Substitutions in a minibinder against a Nudix hydrolase domain

This site on a Nudix hydrolase domain-containing protein mixes exposed hydrophobic side chains with acidic loops, basic residues and free backbone groups. A binder must cover the nonpolar patches without burying polar groups unpartnered or crowding like charges.

Target sequence: MRYRACSLCIIKRGESILLEQFPEEDGIITFRPVGGTIEYGEDSKSAVIREVKEEINIDIIEPKLIGIIEHIFPWYGEIGHEYDFIYEASFSRMDNYNKNEFEGIEGEKKFIAVWKNLDDFEENLQYKLVPDGLYEMLTSGQISDIKHINTKDLLAFKGA

Starting binder, 64 residues: RNRLLRLVESSDDPGLKEAYARYREARSASGYAGSPPFDNELSELRRQAFRDLREAAERVEARQ

Structure prediction before any mutation:
């Protein structure tokens, strides 16, 4: 059993944020900030810079940690445990704010990142923003502590 | 507001209201960390609840 750690980058254009769009599954479309795994021996700030460059070939500046979300959840007979470090940053080049879509690669998978307003997640029941806790962090403006989300036993209660 | 949400808000159908409440509960259940794949037992429950909500909405629309 392992801990996982991930760095995610919030980049804003007006009221919208840049989000990786995942393939539709059962009518639901999942969105997440660009980012990825923090490697062993790598700090979370270096990881967010590296991941954005690797995935969408964009340089970011002034990365600022705005929160951490700890997730503990069921994972097919095991327990998942992940820390998501949430950074806010800007594009180094201002002309990148003019793009409406960003082509990306994560491993061997291609993806598109798009601008979404946070209100889209209230207006569209089929849209899901991940990780859990991120929507509240971005809309409340009051995330100064680590957010702890633990659902590892939720299925035992529902299954009973 | 999208079409599904508007239907839920305007309808008095008990089956649709129940399906919406179940979906909202499943949607709020945590289990979606930032690392894919996002599949786990909780996400499967949410996907089933969304399918049920769409089916209930289709039944309501068919009666109108």
């Amino acid at each position: 059993m392992r801990y996982r750690a991930c760095s995610l980058c919030i980049i804003k254009r007006g009221e919208s944020i840049l989000l990786e769009q995942f393939p539709e599954e059962d009518g639901i479309i999942t969105f997440r900030p660009v980012g990825g795994t923090i490697e062993y021996g790598e700090d979370s700030k270096s990881a967010v810079i590296r991941e954005v460059k690797e995935e969408i070939n964009i340089d970011i500046i002034e990365p600022k940690l705005i929160g951490i979300i700890e997730h503990i959840f069921p994972w097919y007979g095991e327990i998942g445990h992940e820390y998501d470090f949430i950074y806010e940053a800007s594009f180094s080049r201002m002309d990148n704010y003019n793009k409406n879509e960003f082509e990306g690669i994560e491993g061997e998978k291609k993806f598109i990142a798009v601008w979404k307003n946070l209100d889209d997640f209230e207006e569209n029941l089929q849209y899901k923003l991940v990780p859990d806790g991120l929507y509240e962090m971005l809309t409340s403006g009051q995330i100064s502590d680590i957010k702890h989300i633990n659902t590892k036993d939720l299925l035992a209660f529902k299954g009973a | 507001r999208n079409r599904l949400l508007r239907l839920v808000e305007s309808s008095d159908d008990p089956g649709l209201k129940e399906a919406y409440a179940r979906y909202r509960e499943a949607r709020s259940a945590s289990g979606y960390a930032g690392s894919p794949p996002f599949d786990n037992e909780l996400s499967e429950l949410r996907r089933q609840a969304f399918r049920d909500l769409r089916e209930a909405a289709e039944r309501v629309e068919a009666r109108q």

All structures, and all judgments of whether binding rises, falls or holds, are computed rather than measured. Each mutant is made from and compared with the incumbent, the best design so far. Substitutions always refer to the binder.

1. R27K, Y32Q and L45R alter three regions. R27 in helix 2 hydrogen-bonds to target F121, Y127 and K128; loop residue Y32 contacts target K128, V130 and D132; L45 in helix 3 lies against target L155. The modelled interface deteriorates sharply. No reliable binding mode emerges, so the loss cannot be traced to one substitution.

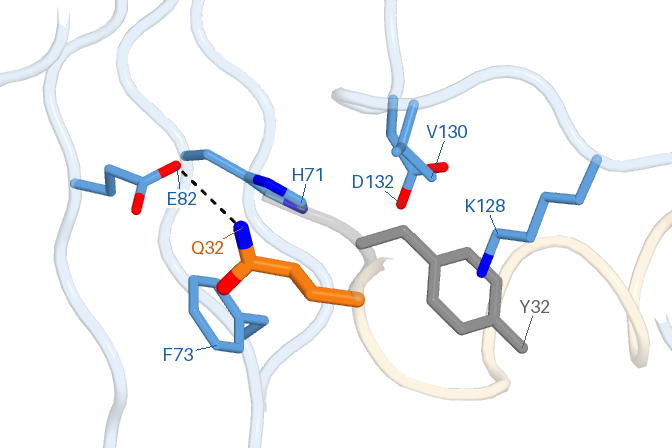
Y32Q near target K128, V130 and D132, with the old side chain gray, the new one orange and target residues blue. These views use one predicted model apiece and draw its polar contacts as dashes; a bond that most other predictions lack is treated as absent in the text.

2. Y32Q joins F38N, D39L and E41P. F38 covers target F22, T30 and V130, D39 lies near the like-charged target E25, and E41 meets target P74–G77 and L155. The combination is predicted to be advantageous and becomes the incumbent. Q32 takes over binder A33's contacts with target H71, F73 and E82, N38 hydrogen-bonds to target T30, and L39 touches target W75 and Y76. P41 retains nonpolar contacts and may stabilize the start of helix 3, although no contribution is isolated.

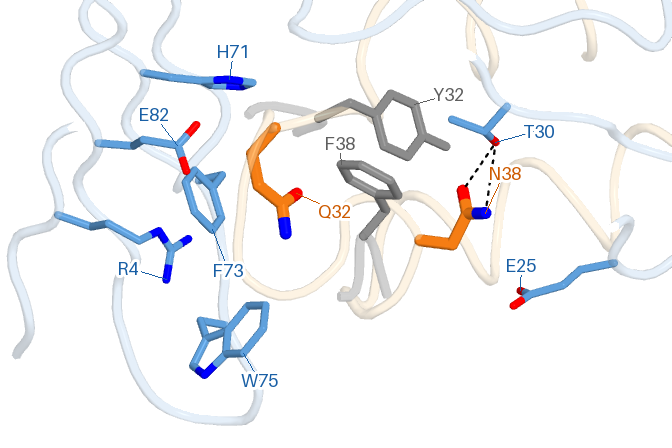
Y32Q and F38N with target T30, H71, F73 and E82.

3. R46E and R47Y replace neighbouring arginines in helix 3. R46 rests on target I28, close to the positive K128, while R47 forms salt bridges with target E25 and D26. Predicted damage is severe, and placement becomes uncertain. Removing those bridges while adding an acid near an acidic loop is a plausible cause.

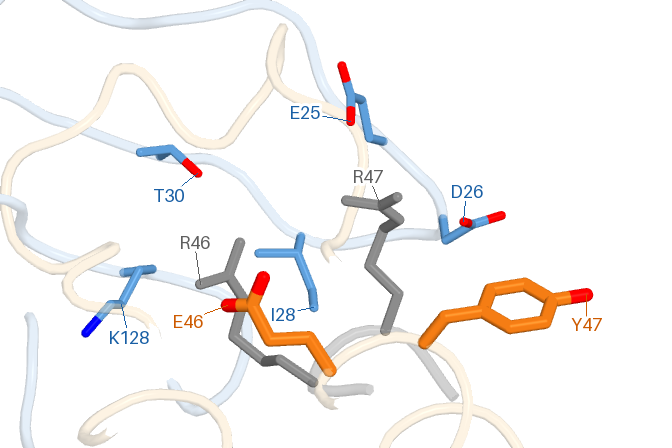
R46E and R47Y overlaid on the earlier pose, with target E25, D26, I28 and K128.

4. R27K and L45R change the arginine bonded to the target backbone at F121 and Y127 and the leucine against target L155. The modelled interface deteriorates greatly, with no dependable pose. Both place a positive charge differently, but either or both could be responsible in this background.

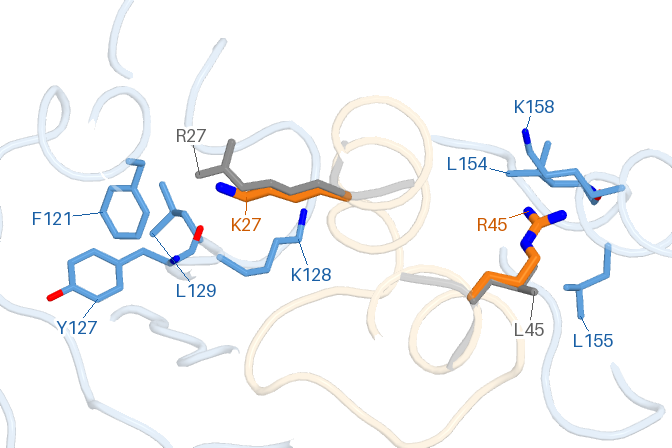
R27K and L45R overlaid on the earlier pose, with target F121, Y127, K128 and L155.

5. N2T, N40S and R47N affect polar contacts: N2 with target N124 and Q126, loop residue N40 with target W75 and Y76, and R47 with target E25 and D26. The set is predicted to be highly damaging, and the complex is poorly defined. Shorter side chains may miss their partners, and asparagine cannot form a salt bridge.

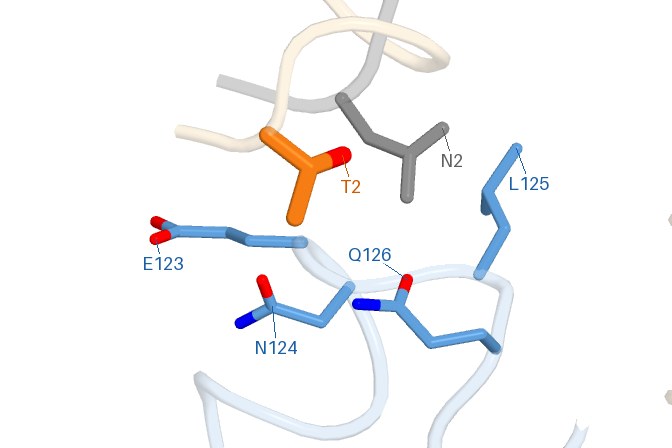
N2T beside target E123, N124, L125 and Q126.

6. R27K is paired with S35E. R27 bonds to the target backbone at F121 and Y127, and loop residue S35 hydrogen-bonds to target R2 and R4. A large deterioration is predicted. Glutamate might seem suited to those arginines, but without a credible pose the contacts offer no explanation.

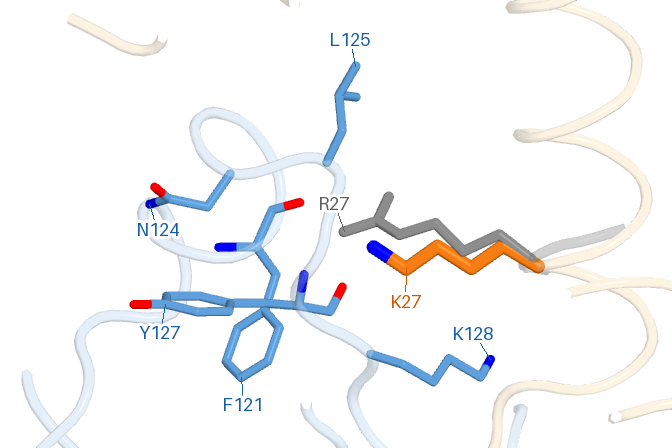
R27K overlaid on the earlier pose, with target F121, Y127 and K128.

7. S28A and N40S shrink two side chains. S28 in helix 2 grazes target K128 and D132; N40 rests on target W75 and bonds through its backbone to target Y76. The modelled interface deteriorates markedly and loses a defined pose. Since S28 contributes little contact, suspicion falls on N40S, which may disturb the turn into helix 3.

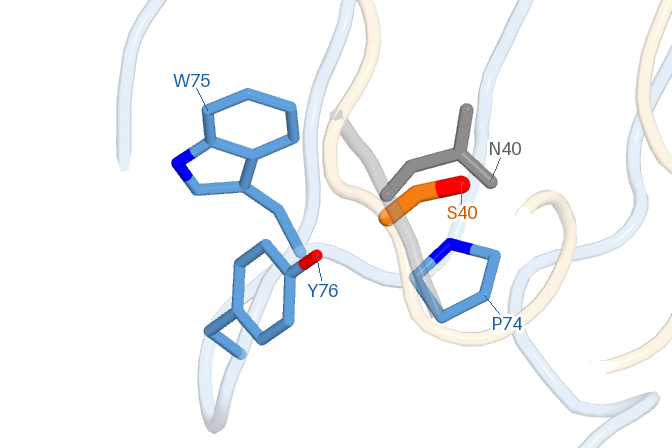
N40S overlaid on the earlier pose, with target P74, W75 and Y76.

8. A29V and P37V put valines in the loop. A29 lightly contacts target D132, T151 and L154, and P37 sits against target F22 and V130. The pair is predicted to be strongly damaging, leaving no trustworthy arrangement. Proline's backbone constraint may be needed, or a branched side chain may fit poorly at 29.

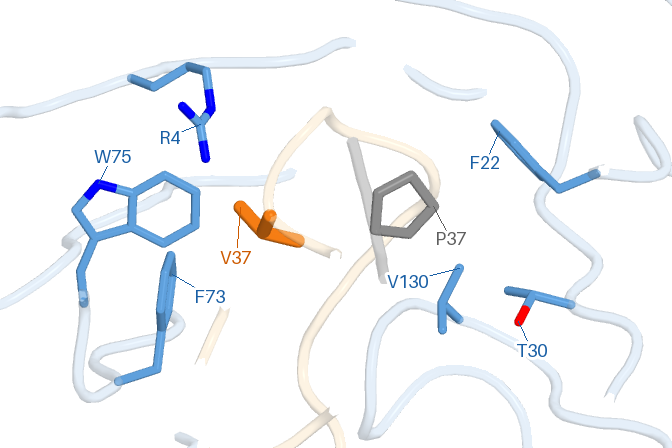
P37V overlaid on the earlier pose, with target F22 and V130.

9. S28K, A29F and P41F add bulk. S28 and A29 only skim the target near D132, whereas P41 meets target P74, Y76 and L155. The modelled interface deteriorates substantially. F29 reaches target T151, L154 and F157, but F41 keeps only target P74, and binder R27 loses its bonds to target Y127 and K128. The larger groups probably displace established contacts.

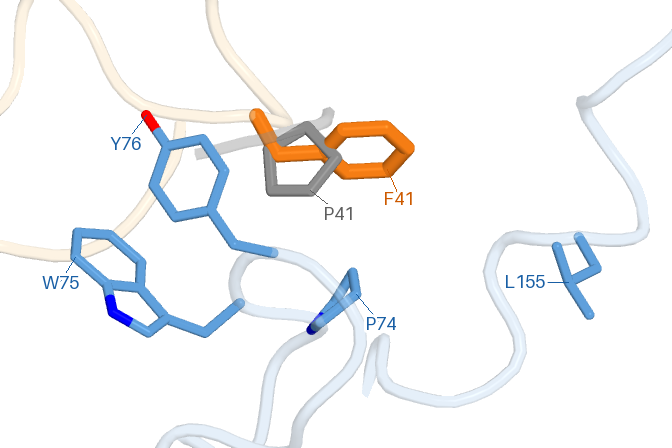
P41F with target P74, W75, Y76 and L155.

10. R27K is combined with R46M. R27 bonds to target F121, Y127 and K128, and R46 lies on target I28 near that same lysine. The modelled interface improves, and both substitutions are carried forward. K27 bonds to the target backbone at L125 and Y127, while M46 packs against target I28 and K128. Methionine plausibly keeps arginine's nonpolar reach without its repulsion. That might also accommodate K27, which fared badly in mutants retaining R46, but neither substitution is tested alone.

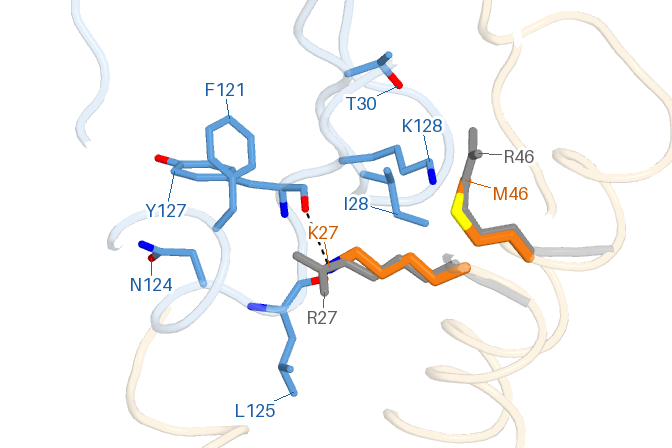
R27K and R46M with target I28, L125, Y127 and K128.

11. A33L, F50K and R51K span the loop and helix 3. A33 contacts target R32, E82 and P131; F50 covers target G27, I28, L125 and Q126; R51 pairs with target D26. Heavy damage is predicted, with no settled pose. Charging a largely nonpolar contact through F50K is a likely cause, though leucine may also crowd position 33.

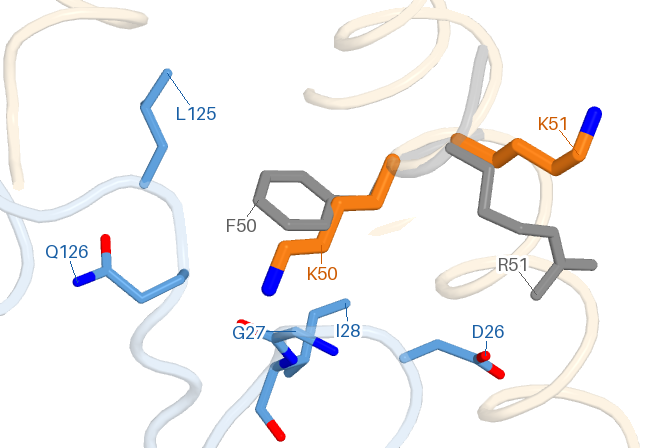
F50K and R51K overlaid on the earlier pose, with target D26, I28 and L125.

12. N40S and R47N recur without N2T, replacing residues that contact target W75 and Y76 and target E25 and D26, respectively. The modelled interface deteriorates drastically, and no convincing complex forms. N2T is thus unnecessary for such a loss, but the effects of shortening residue 40 and neutralizing residue 47 remain entangled.

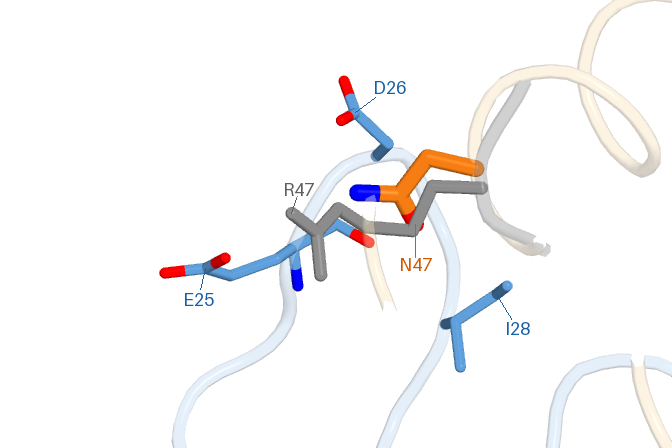
R47N overlaid on the earlier pose, with target E25, D26 and I28.

13. S35E and L45R introduce charges where S35 now just brushes target R4 and L45 lies on target L155. They are predicted to be tolerated, and the incumbent stays. E35 forms a salt bridge with target K109 but approaches target E20 and E106; R45 shifts onto target L154. Attraction and repulsion may cancel, and binder N38 gains contacts while N40 and P41 lose some.

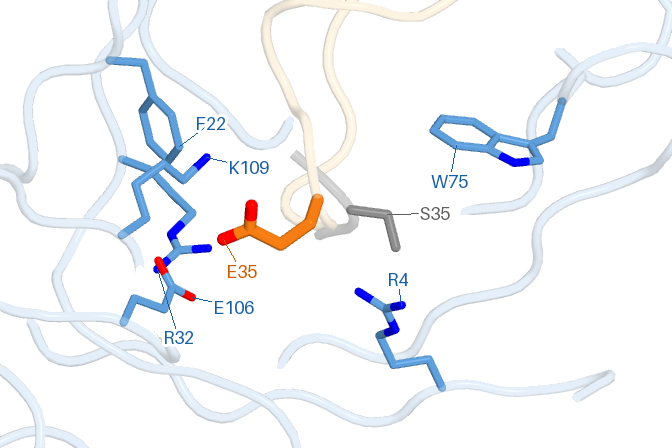
S35E with target R4, R32, E106 and K109.

14. S28A, S35E and P36N alter peripheral positions. S28 grazes target D132, S35 grazes target R4, and P36 has no consistent partner. The modelled interface is essentially unchanged, so none is kept. All three new residues make only glancing contacts, which probably explains the indifference. Tolerance of S28A here further implicates N40S in mutant 7.

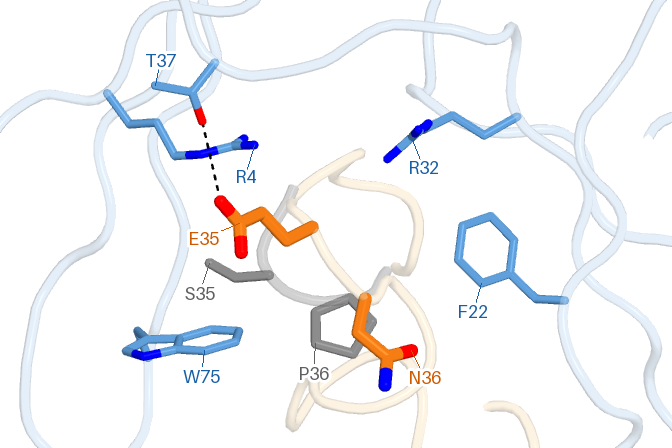
S35E and P36N with target R4, F22, R32 and T37.

15. Y23F, L39E and L45R come together. Y23 in helix 2 packs against target I28 and L125 and hydrogen-bonds to the latter's backbone; L39 skims target W75 and Y76; L45 contacts target L155. The modelled interface improves, giving a new incumbent. F23 stays on target L125 without the hydrogen bond, E39 approaches the like-charged target E25, and R45 scarcely reaches target L154 and L155. These contacts do not explain the gain.

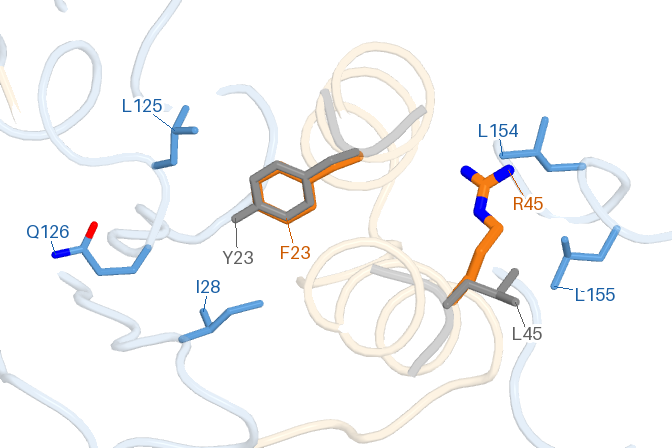
Y23F and L45R with target I28, L125, L154 and L155.

16. A29S, A33R and N40S alter the loop. A29 lies lightly by target D132, T151 and L154, A33 fits against target H71 and E82, and N40's backbone bonds to target Y76. The mutant is predicted to be severely damaging. R33 reaches target C6, L8 and D84 and pairs with target E106, but sits near the positive target R4 and R32. S40 loses the Y76 bond, and binder S30 and Q32 lose bonds to target D132. Repulsion and loop distortion may outweigh the added contacts.

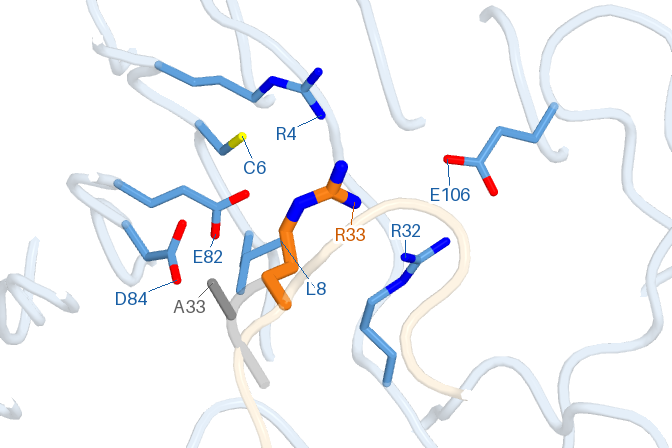
A33R with target R4, C6, L8, R32, D84 and E106.

The best design is mutant 15, which carries Y23F, R27K, Y32Q, F38N, D39E, E41P, L45R and R46M relative to the start. Its modelled interface is confidently placed and greatly improved.

Final binder: RNRLLRLVESSDDPGLKEAYARFREAKSASGQAGSPPNENPLSERMRQAFRDLREAAERVEARQ

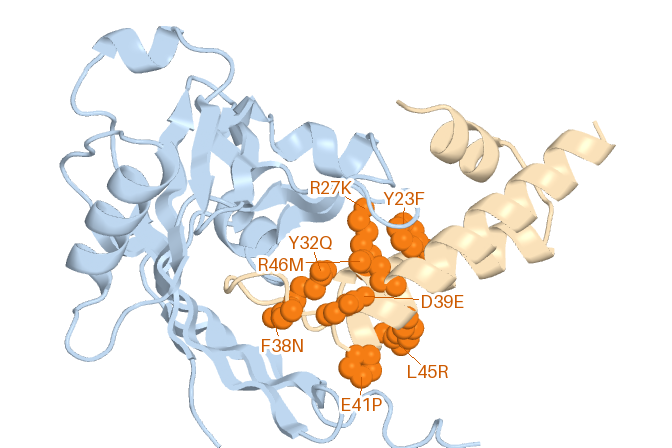
The final complex, with the target pale blue, the binder pale orange and side chains differing from the start as orange spheres.

The predictions favor nonpolar binder residues around target L125 (L4, L5, Y20, F23, F50), uncharged M46 between target I28 and K128, and P41 and L42 against the patch around target P74. They favor arginines at binder 47, 51 and 54 facing target D26, and a basic donor at 27 for the target backbone near Y127. In the binder's loop, they favor backbone hydrogen bonds to target R32, E82, D84 and D132, with a small residue at 33, proline at 37 and asparagine at 40. Binder positions 28, 35 and 36 appear more permissive. Bulk at 29, 33 or 41, charge at 50, serine at 40 and loss of R47 are disfavored, although each was seen only alongside other substitutions.